# Fitting an antibody to an Azospirillum peptidoglycan-binding domain

The starting design is an antibody Fv resting against helices and connecting loops of its target, a peptidoglycan-binding domain-containing protein from Azospirillum.

Target sequence: MWQPTSNPSPQPQAVVAPDGDDADRIRQIQAIVGVPQDGHYGPVTHAAVVSWQGAHFLRADGIVGPITAKAMGLR

Starting design: VH: QVHLVQSGSELKKPGASVKVSCKASGYTFTKHSIKWVRQAPGQGLEWMGWIFPGTGATAYAQGFTGRFVFSLDTSVDTAFLEISSLKTEDTGIYYCATMLFSINLETGELEGVKDVWGRGTLVTVSS VL: QSVLTQPPSASGTPGQSVNISCSGSSSNIGGNDVYWYQQLPGTAPKLLIYRNNQRPSGVPDRFSGSKSDTSASLAISGLRSEDEADYYCATGKVDEPVELFGGGTKLTVL

Here is the predicted structure of the unmutated complex.
């Protein structure tokens, strides 16, 4: 049974750092699609993902969901 | 300038193997996938799959999941197609290709696409 | 065996317009962008249309693409003898990172 301890304000642990992990994953996506790796999923990143998806014959919605992530070689 | 330079024609017997190369130049090899397309004599285009040099990820068309292997040597910006246990029906021209997308970094808009194909490699498999 | 159906041939005279159809389904054209390739005799394919209706640099505006529901069309206006070639539509498949080519249309300019 997964539960926080008695009064968890989630502090990043080395294993689970949601904000850091999100920004790191966005930078991985940005590196793959060839835009500045600033960790923010903005309009440029969205457009680059759309283009990457099109080049890989995916639905080019600009969203890195499970299917796009698998195609990118991400977990 | 962007080029995909493919290795020369191959004449093989059934049961042999062949390895076709596709050397890229003029762009960042790790940023764009290489797709492989087969065309049998007098026939249409068959998509075989792609390999993404940025991560090594691959996708193969259903009919190409066995004897066909894509690989890379990123130190020389080269993609490879290896076909094992060659059959006479593998005879055809094998193309590598890439699609380069240009994005306006200020607006996020797609500015254009540059489509690049190798000239093809003829593989002939006959007894 | 092509999932995307094109007429095997089409023809026109110089100056005319011609349309080449590409019929698919909701699992391919209905959910994915359509691309068109031109293959001149003895040469590699060349991208003519991307993302349904966009032209790469260097492709004349007499080539245009459209998509409606589960079908796509390539229109060529002002036909020229140099347009005599094979034409292929291509698209993706929903939920798979794969490309599907149509069977091809041989265009003859008479």
């Amino acid at each position: 049974m997964w539960q926080p301890t008695s009064n968890p304000s989630p502090q990043p642990q080395a294993v689970v750092a949601p904000d850091g992990d999100d920004a790191d994953r966005i930078r991985q996506i940005q590196a793959i699609v060839g835009v500045p790796q600033d960790g923010h999923y903005g309009p440029v990143t969205h457009a680059a993902v759309v283009s990457w998806q099109g080049a890989h014959f995916l639905r080019a919605d600009g969203i890195v969901g499970p299917i796009t992530a698998k195609a990118m070689g991400l977990r | 300038q962007v080029h995909l330079v493919q290795s020369g024609s191959e004449l093989k017997k059934p049961g042999a193997s062949v390895k076709v190369s596709c050397k890229a130049s003029g762009y960042t090899f790790t940023k764009h996938s290489i797709k492989w397309v087969r065309q049998a004599p007098g026939q249409g285009l068959e998509w075989m799959g792609w390999i993404f040099p940025g991560t090594g990820a691959t996708a193969y068309a259903q009919g190409f999941t066995g004897r066909f292997v894509f690989s890379l040597d990123t130190s020389v910006d080269t993609a490879f197609l290896e076909i094992s246990s060659l059959k006479t029906e593998d005879t055809g021209i094998y193309y590598c290709a890439t699609m380069l997308f240009s994005i306006n970094l200020e607006t996020g808009e797609l500015e254009g696409v540059k489509d690049v194909w190798g000239r093809g490699t003829l593989v002939t498999v006959s007894s | 065996q092509s999932v995307l159906t094109q007429p095997p041939s089409a023809s026109g005279t110089p100056g005319q317009s011609v349309n080449i159809s590409c019929s698919g389904s909701s699992s391919n054209i209905g959910g994915n962008d359509v691309y068109w390739y031109q293959q001149l005799p003895g040469t590699a394919p060349k991208l003519l249309i991307y993302r349904n209706n966009q032209r790469p640099s260097g492709v004349p505006d007499r080539f245009s693409g459209s998509k409606s529901d589960t079908s796509a069309s390539l229109a060529i206006s002002g036909l020229r003898s140099e347009d005599e070639a094979d034409y292929y539509c291509a698209t993706g498949k929903v939920d798979e990172p794969v490309e599907l080519f149509g069977g091809g249309t041989k265009l003859t300019v008479l």

Antibody residues are marked HC (heavy chain) or LC (light chain) and numbered sequentially along each chain; unmarked numbered residues belong to the target. HC Ser33 and HC Trp50 meet His56, HC Phe52 and HC Thr55 share Ile32, and CDR-H3 lies along the helix bearing Ala48, Ser51 and Ala55. The light chain reaches Gly54, Phe57, Leu58 and Ile67.

All structures and binding outcomes here are predicted, not measured. Each mutant is made from the current lead, the best design so far, and compared with it.

## 1. HC F52L

Problem: Where does HC F52L stand against the current lead?

Solution: Behind it in predicted binding. In CDR-H2, phenylalanine rests against Ile32 and Trp52, whereas leucine reaches only Met72. The broad ring probably suits this nonpolar patch better.

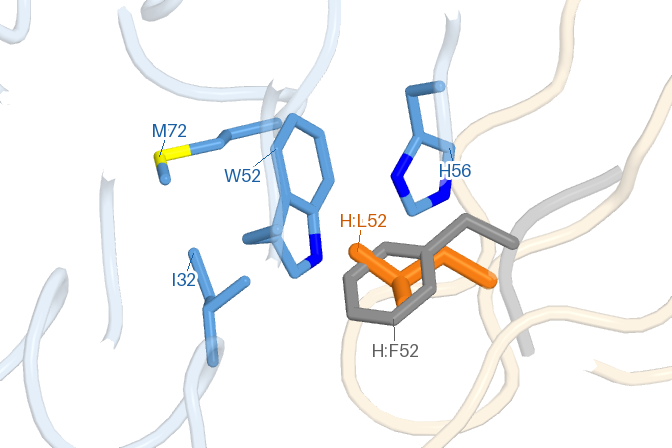
HC F52L with Ile32, Trp52, His56 and Met72; the old side chain is gray, the new one orange and the target's residues blue. Only one of the repeated predictions is pictured each time, with dashes for its possible hydrogen bonds; some don't hold up in repeat predictions, and the text doesn't count them.

## 2. LC P97Y

Problem: In what direction, if any, does LC P97Y move binding?

Solution: Upward, by prediction, making this mutant the current lead. Proline in CDR-L3 touches Leu58; tyrosine adds His56 and Ala71. Either the wider coverage or release from proline's backbone constraint could be responsible.

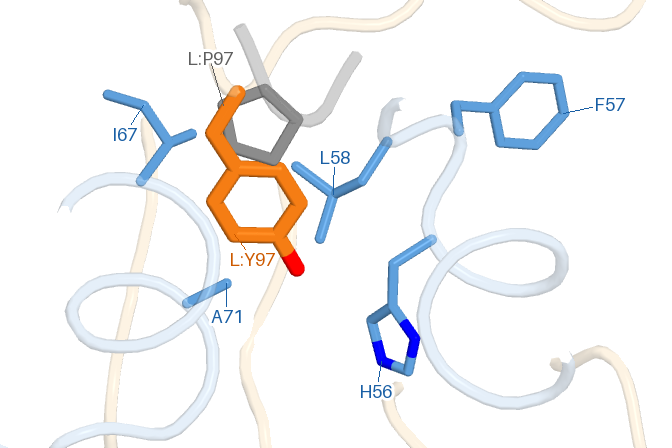
LC P97Y with His56, Leu58 and Ala71.

## 3. HC A57W

Problem: Would HC A57W tighten or loosen the grip on the target?

Solution: Loosen it greatly, as modelled. This CDR-H2 alanine skims the stretch from Lys70 to Gly73. Tryptophan leans on Lys70, but His56 loses its hydrogen bond to HC Ser33 and its contact with HC Trp50, suggesting that the bulk displaces neighbouring residues.

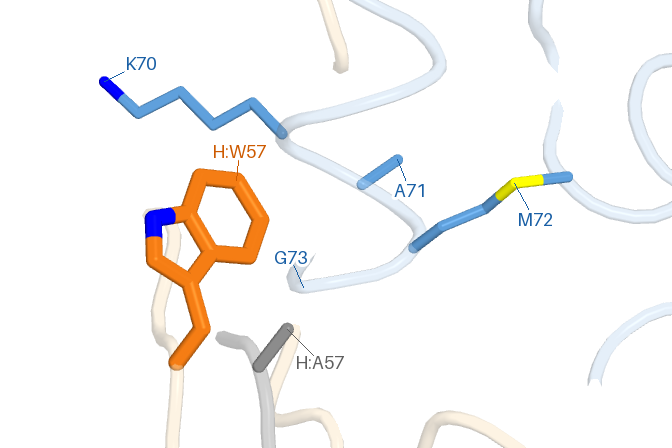
HC A57W with Lys70, Ala71, Met72 and Gly73.

## 4. LC E96Q

Problem: Is binding diminished in the LC E96Q mutant?

Solution: Yes, predicted binding is diminished. Both side chains only graze Leu58 and Ile67 from CDR-L3, so direct contacts do not explain the cost of removing the charge. Elsewhere, HC Phe52 leaves Met72 and LC Tyr97 leaves His56.

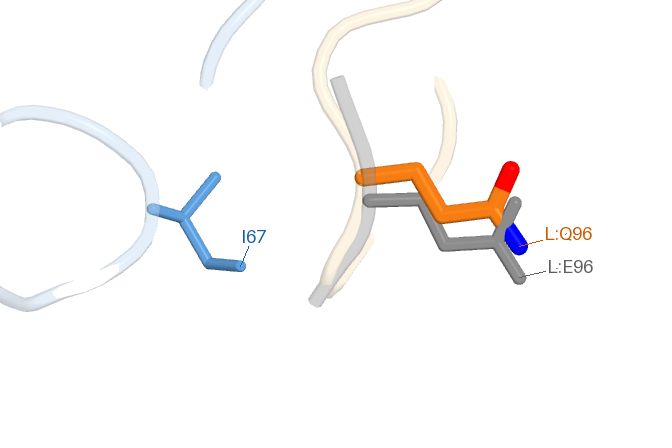
LC E96Q with Ile67.

## 5. LC G92L

Problem: Does LC G92L outperform the current lead at binding?

Solution: No, it is predicted to underperform badly. Glycine in CDR-L3 hardly reaches Phe57, while leucine presses against Phe57 and Leu58. However, HC Trp50 loses Phe57 and LC Tyr97 loses His56, so the added side chain may crowd the site.

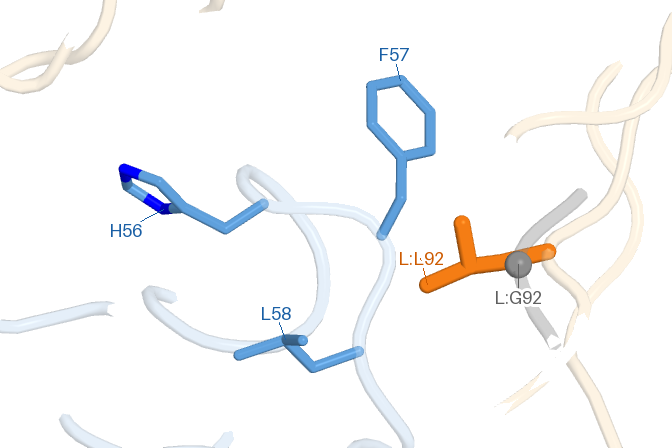
LC G92L with His56, Phe57 and Leu58.

## 6. HC S33R

Problem: Where does HC S33R place relative to the current lead?

Solution: Behind it in computed binding. Serine in CDR-H1 hydrogen-bonds to His56; arginine bonds to that residue's backbone instead. HC Trp50 loses both His56 and Phe57, hinting that the long, charged side chain disturbs a snug arrangement.

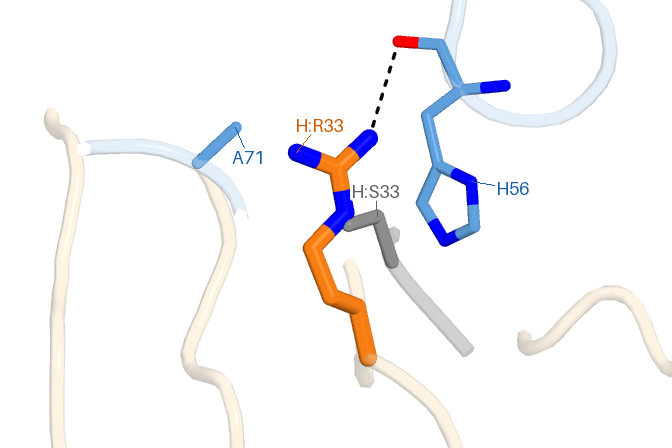
HC S33R with His56 and Ala71.

## 7. LC G92E

Problem: Which way, if any, does LC G92E shift binding?

Solution: Sharply downward, in the prediction. Glutamate makes the contact with Phe57 that glycine scarcely offers, but LC Tyr97 parts from His56 and Ala71. Bulk may again be the trouble, perhaps compounded by placing a charge against a nonpolar ring.

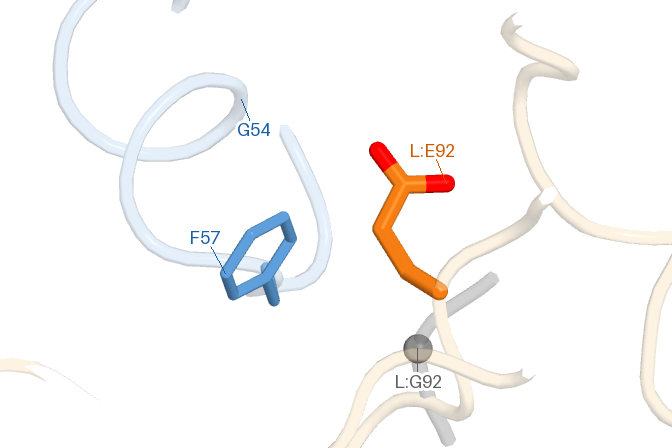
LC G92E with Gly54 and Phe57.

## 8. LC G92S

Problem: Does LC G92S tighten or loosen the hold?

Solution: It loosens the modelled hold, though less than leucine or glutamate does. Serine touches Phe57 and hydrogen-bonds to its backbone, yet HC Trp50 loses Phe57, and HC Phe52 and HC Thr55 lose Met72. Even a small side chain seems unwelcome, whether through crowding or lost backbone freedom.

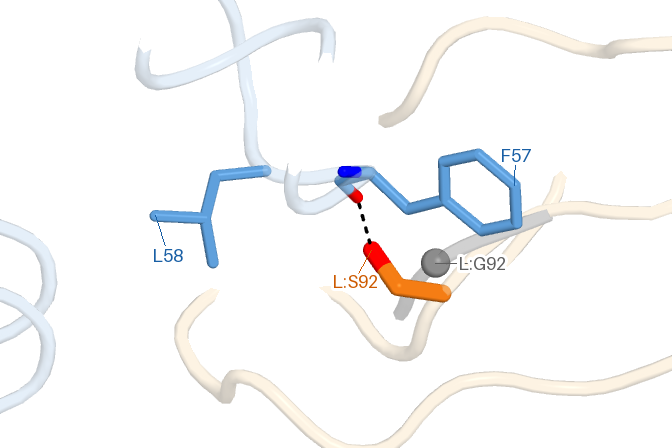
LC G92S with Phe57 and Leu58.

## 9. HC F52V

Problem: Does the HC F52V replacement diminish binding?

Solution: Yes, binding is expected to weaken. Phenylalanine covers Ile32, Trp52 and Met72, while valine merely brushes Ala71, Met72 and Gly73. As with leucine, a smaller nonpolar group apparently cannot match the ring's reach.

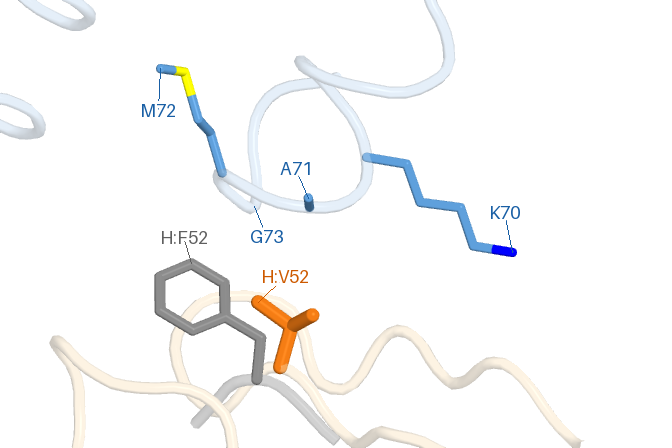
HC F52V with Ala71, Met72 and Gly73, the old binder superimposed on the new pose.

## 10. HC T55V

Problem: Does HC T55V outdo the current lead?

Solution: No, it underperforms in predicted binding. Threonine in CDR-H2 lies against Met72 and hydrogen-bonds to its backbone. Valine has a similar shape but no hydroxyl and keeps only glancing contact, so that bond probably matters.

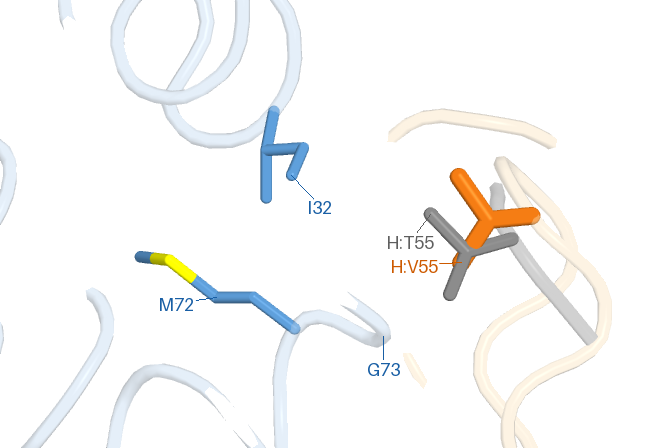
HC T55V with Ile32, Met72 and Gly73.

## 11. HC E109Y

Problem: How does HC E109Y stand beside the current lead?

Solution: About level in predicted binding, and it is not kept. Glutamate in CDR-H3 only skirts Ala47. Tyrosine settles against it, but the extra contact brings no evident benefit.

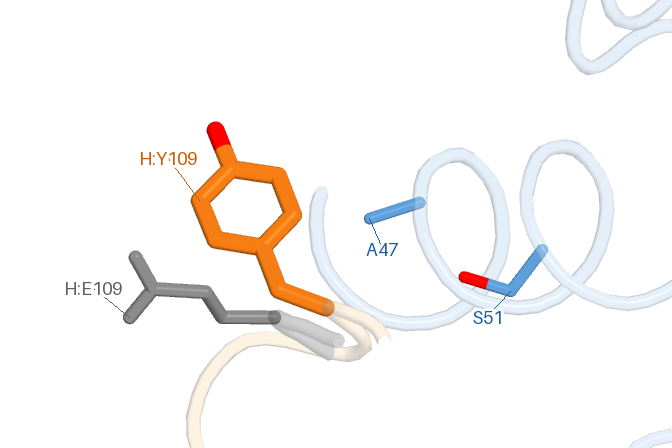
HC E109Y with Ala47 and Ser51.

## 12. HC G108A

Problem: In what direction, if any, does HC G108A take binding?

Solution: Upward, as computed, and it joins LC P97Y in the current lead. Glycine in CDR-H3 sits loosely by Val44, Ala47 and Ala48; alanine nestles against Pro43 and Val44. HC Ile103 also gains Ala47 and HC Leu105 gains Pro36, suggesting that the methyl group helps seat the loop on this nonpolar surface.

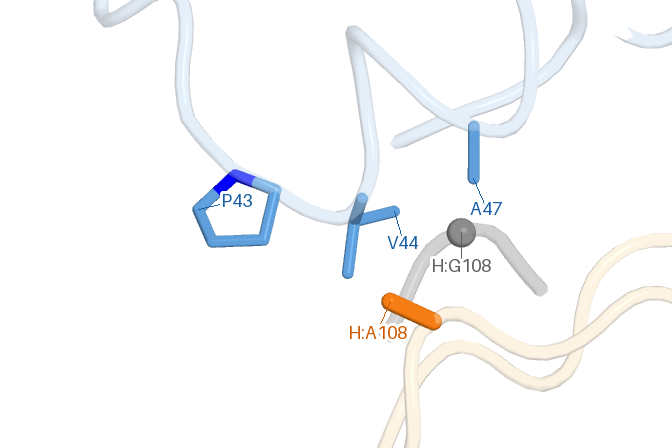
HC G108A with Pro43, Val44 and Ala47.

## 13. HC L105R

Problem: Would HC L105R tighten or loosen the grip?

Solution: Neither, by prediction, so leucine stays. It contacts Val35 and Pro36 from CDR-H3, whereas arginine hydrogen-bonds to the Gly34 backbone. The polar gain may offset the lost packing, though contacts also shift elsewhere.

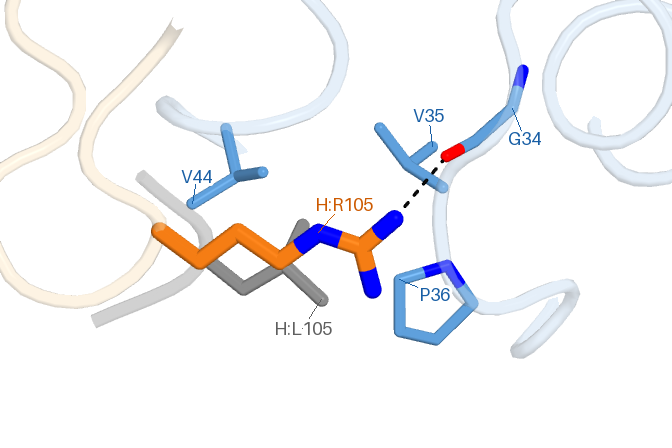
HC L105R with Gly34, Val35 and Pro36.

## 14. LC Y97F

Problem: Is binding diminished with LC Y97F?

Solution: No, modelled binding is about the same, and the current lead stands. Phenylalanine retains the contacts with His56, Leu58 and Ala71, so tyrosine's hydroxyl appears dispensable.

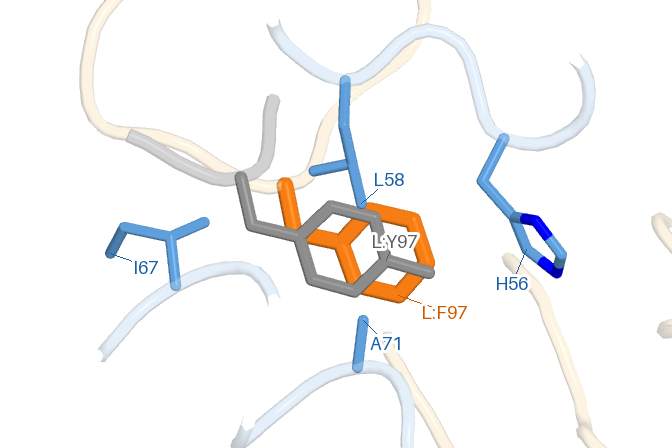
LC Y97F with His56, Leu58 and Ala71.

## 15. LC Y97A

Problem: Does LC Y97A outperform the current lead?

Solution: No, they are predicted to perform alike, and alanine is not adopted. It keeps Leu58 but gives up His56 and Ala71, while HC Trp50 picks up Ala71. The ring thus seems unnecessary, and tyrosine's earlier gain may owe more to removing proline.

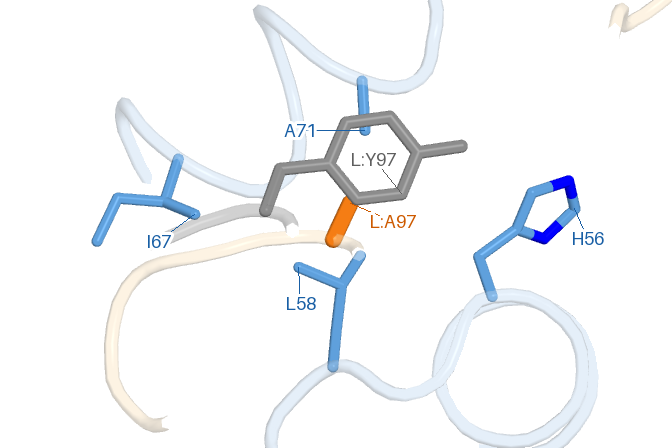
LC Y97A with His56, Leu58 and Ala71.

## 16. HC S33H

Problem: Where does HC S33H stand relative to the current lead?

Solution: Far behind in predicted binding. Histidine touches Ala55 and His56, but trades serine's hydrogen bond to His56 for one to the Ala55 backbone. Taken with the arginine mutant, this suggests a site suited to a small polar partner for His56.

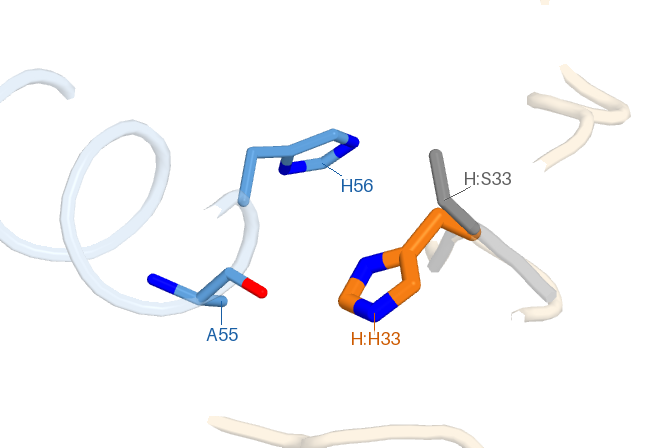
HC S33H with Ala55 and His56.

## 17. LC Y97I

Problem: Which way, if any, does LC Y97I move binding?

Solution: Upward, as modelled, so isoleucine enters the current lead. Contacts shift from His56, Leu58 and Ala71 to Lys70 and Ala71, and HC Trp50 also reaches Ala71. The branched side chain may fit this helix better than proline, alanine or either aromatic residue.

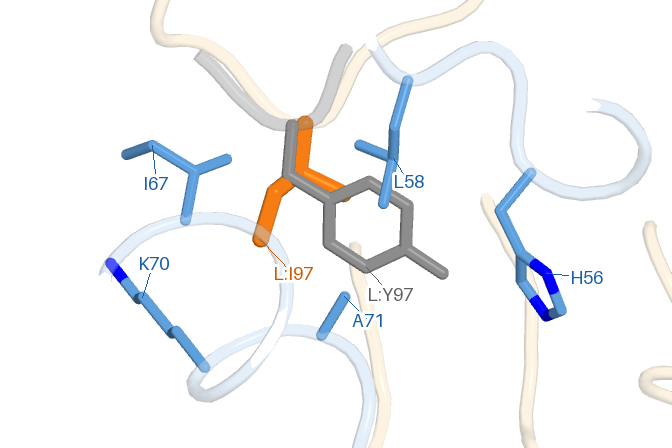
LC Y97I with His56, Leu58, Lys70 and Ala71.

## 18. LC E99Q

Problem: Would LC E99Q tighten or loosen the hold?

Solution: Neither is expected, and glutamate stays. Both side chains lie against Phe57 from CDR-L3, so shape probably matters more than charge here.

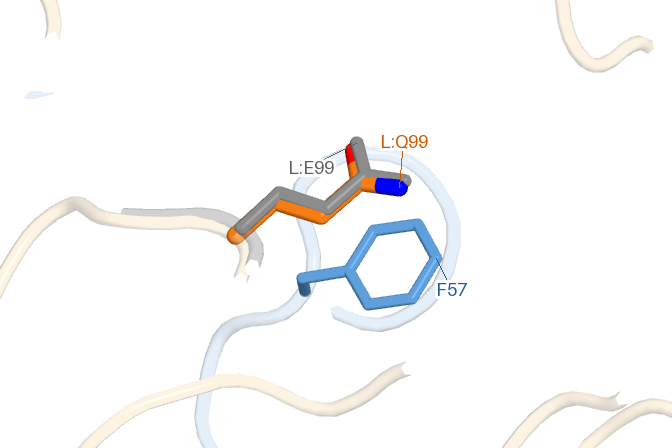
LC E99Q with Phe57.

## The resulting design

The best design overall carries HC G108A and LC P97I, the latter reached by way of tyrosine. It is predicted to bind far better than the starting design, and its interface is modelled with confidence.

Final design: VH: QVHLVQSGSELKKPGASVKVSCKASGYTFTKHSIKWVRQAPGQGLEWMGWIFPGTGATAYAQGFTGRFVFSLDTSVDTAFLEISSLKTEDTGIYYCATMLFSINLETAELEGVKDVWGRGTLVTVSS VL: QSVLTQPPSASGTPGQSVNISCSGSSSNIGGNDVYWYQQLPGTAPKLLIYRNNQRPSGVPDRFSGSKSDTSASLAISGLRSEDEADYYCATGKVDEIVELFGGGTKLTVL

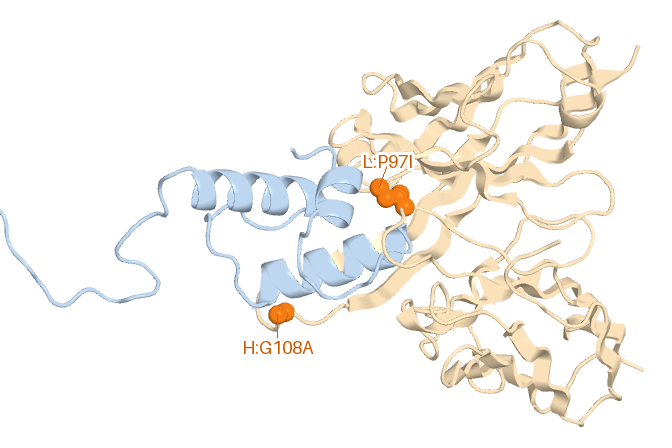
The whole final complex, with the target pale blue, the binder pale orange and the side chains changed by HC G108A and LC P97I as orange spheres.

## What does this target want from a binder?

The predictions favor a largely nonpolar interface with a few well-placed hydrogen bonds. At His56, they favor the small hydroxyl-bearing HC Ser33 beside HC Trp50. Aromatic HC Phe52 covers Ile32 and Trp52, and HC Thr55 supplies a hydroxyl for the Met72 backbone. HC Phe101 and HC Ile103 line the helix from Ala47 to Ala55, and LC Tyr35 bonds to the Gly54 backbone, although no replacement tests these three or HC Trp50.

The retained gains come from modest aliphatic side chains: HC Ala108 against Pro43 and Val44, and LC Ile97 against Lys70 and Ala71. HC Leu105, HC Glu109 and LC Glu99 each tolerate the one alternative tried.

The predictions disfavor adding a side chain at LC Gly92, putting bulky residues at HC Ser33 or HC Ala57, shrinking HC Phe52, removing the hydroxyl of HC Thr55, and exchanging LC Glu96 for glutamine. Around His56 and Phe57, they favor preserving the existing fit over adding contacts at its expense.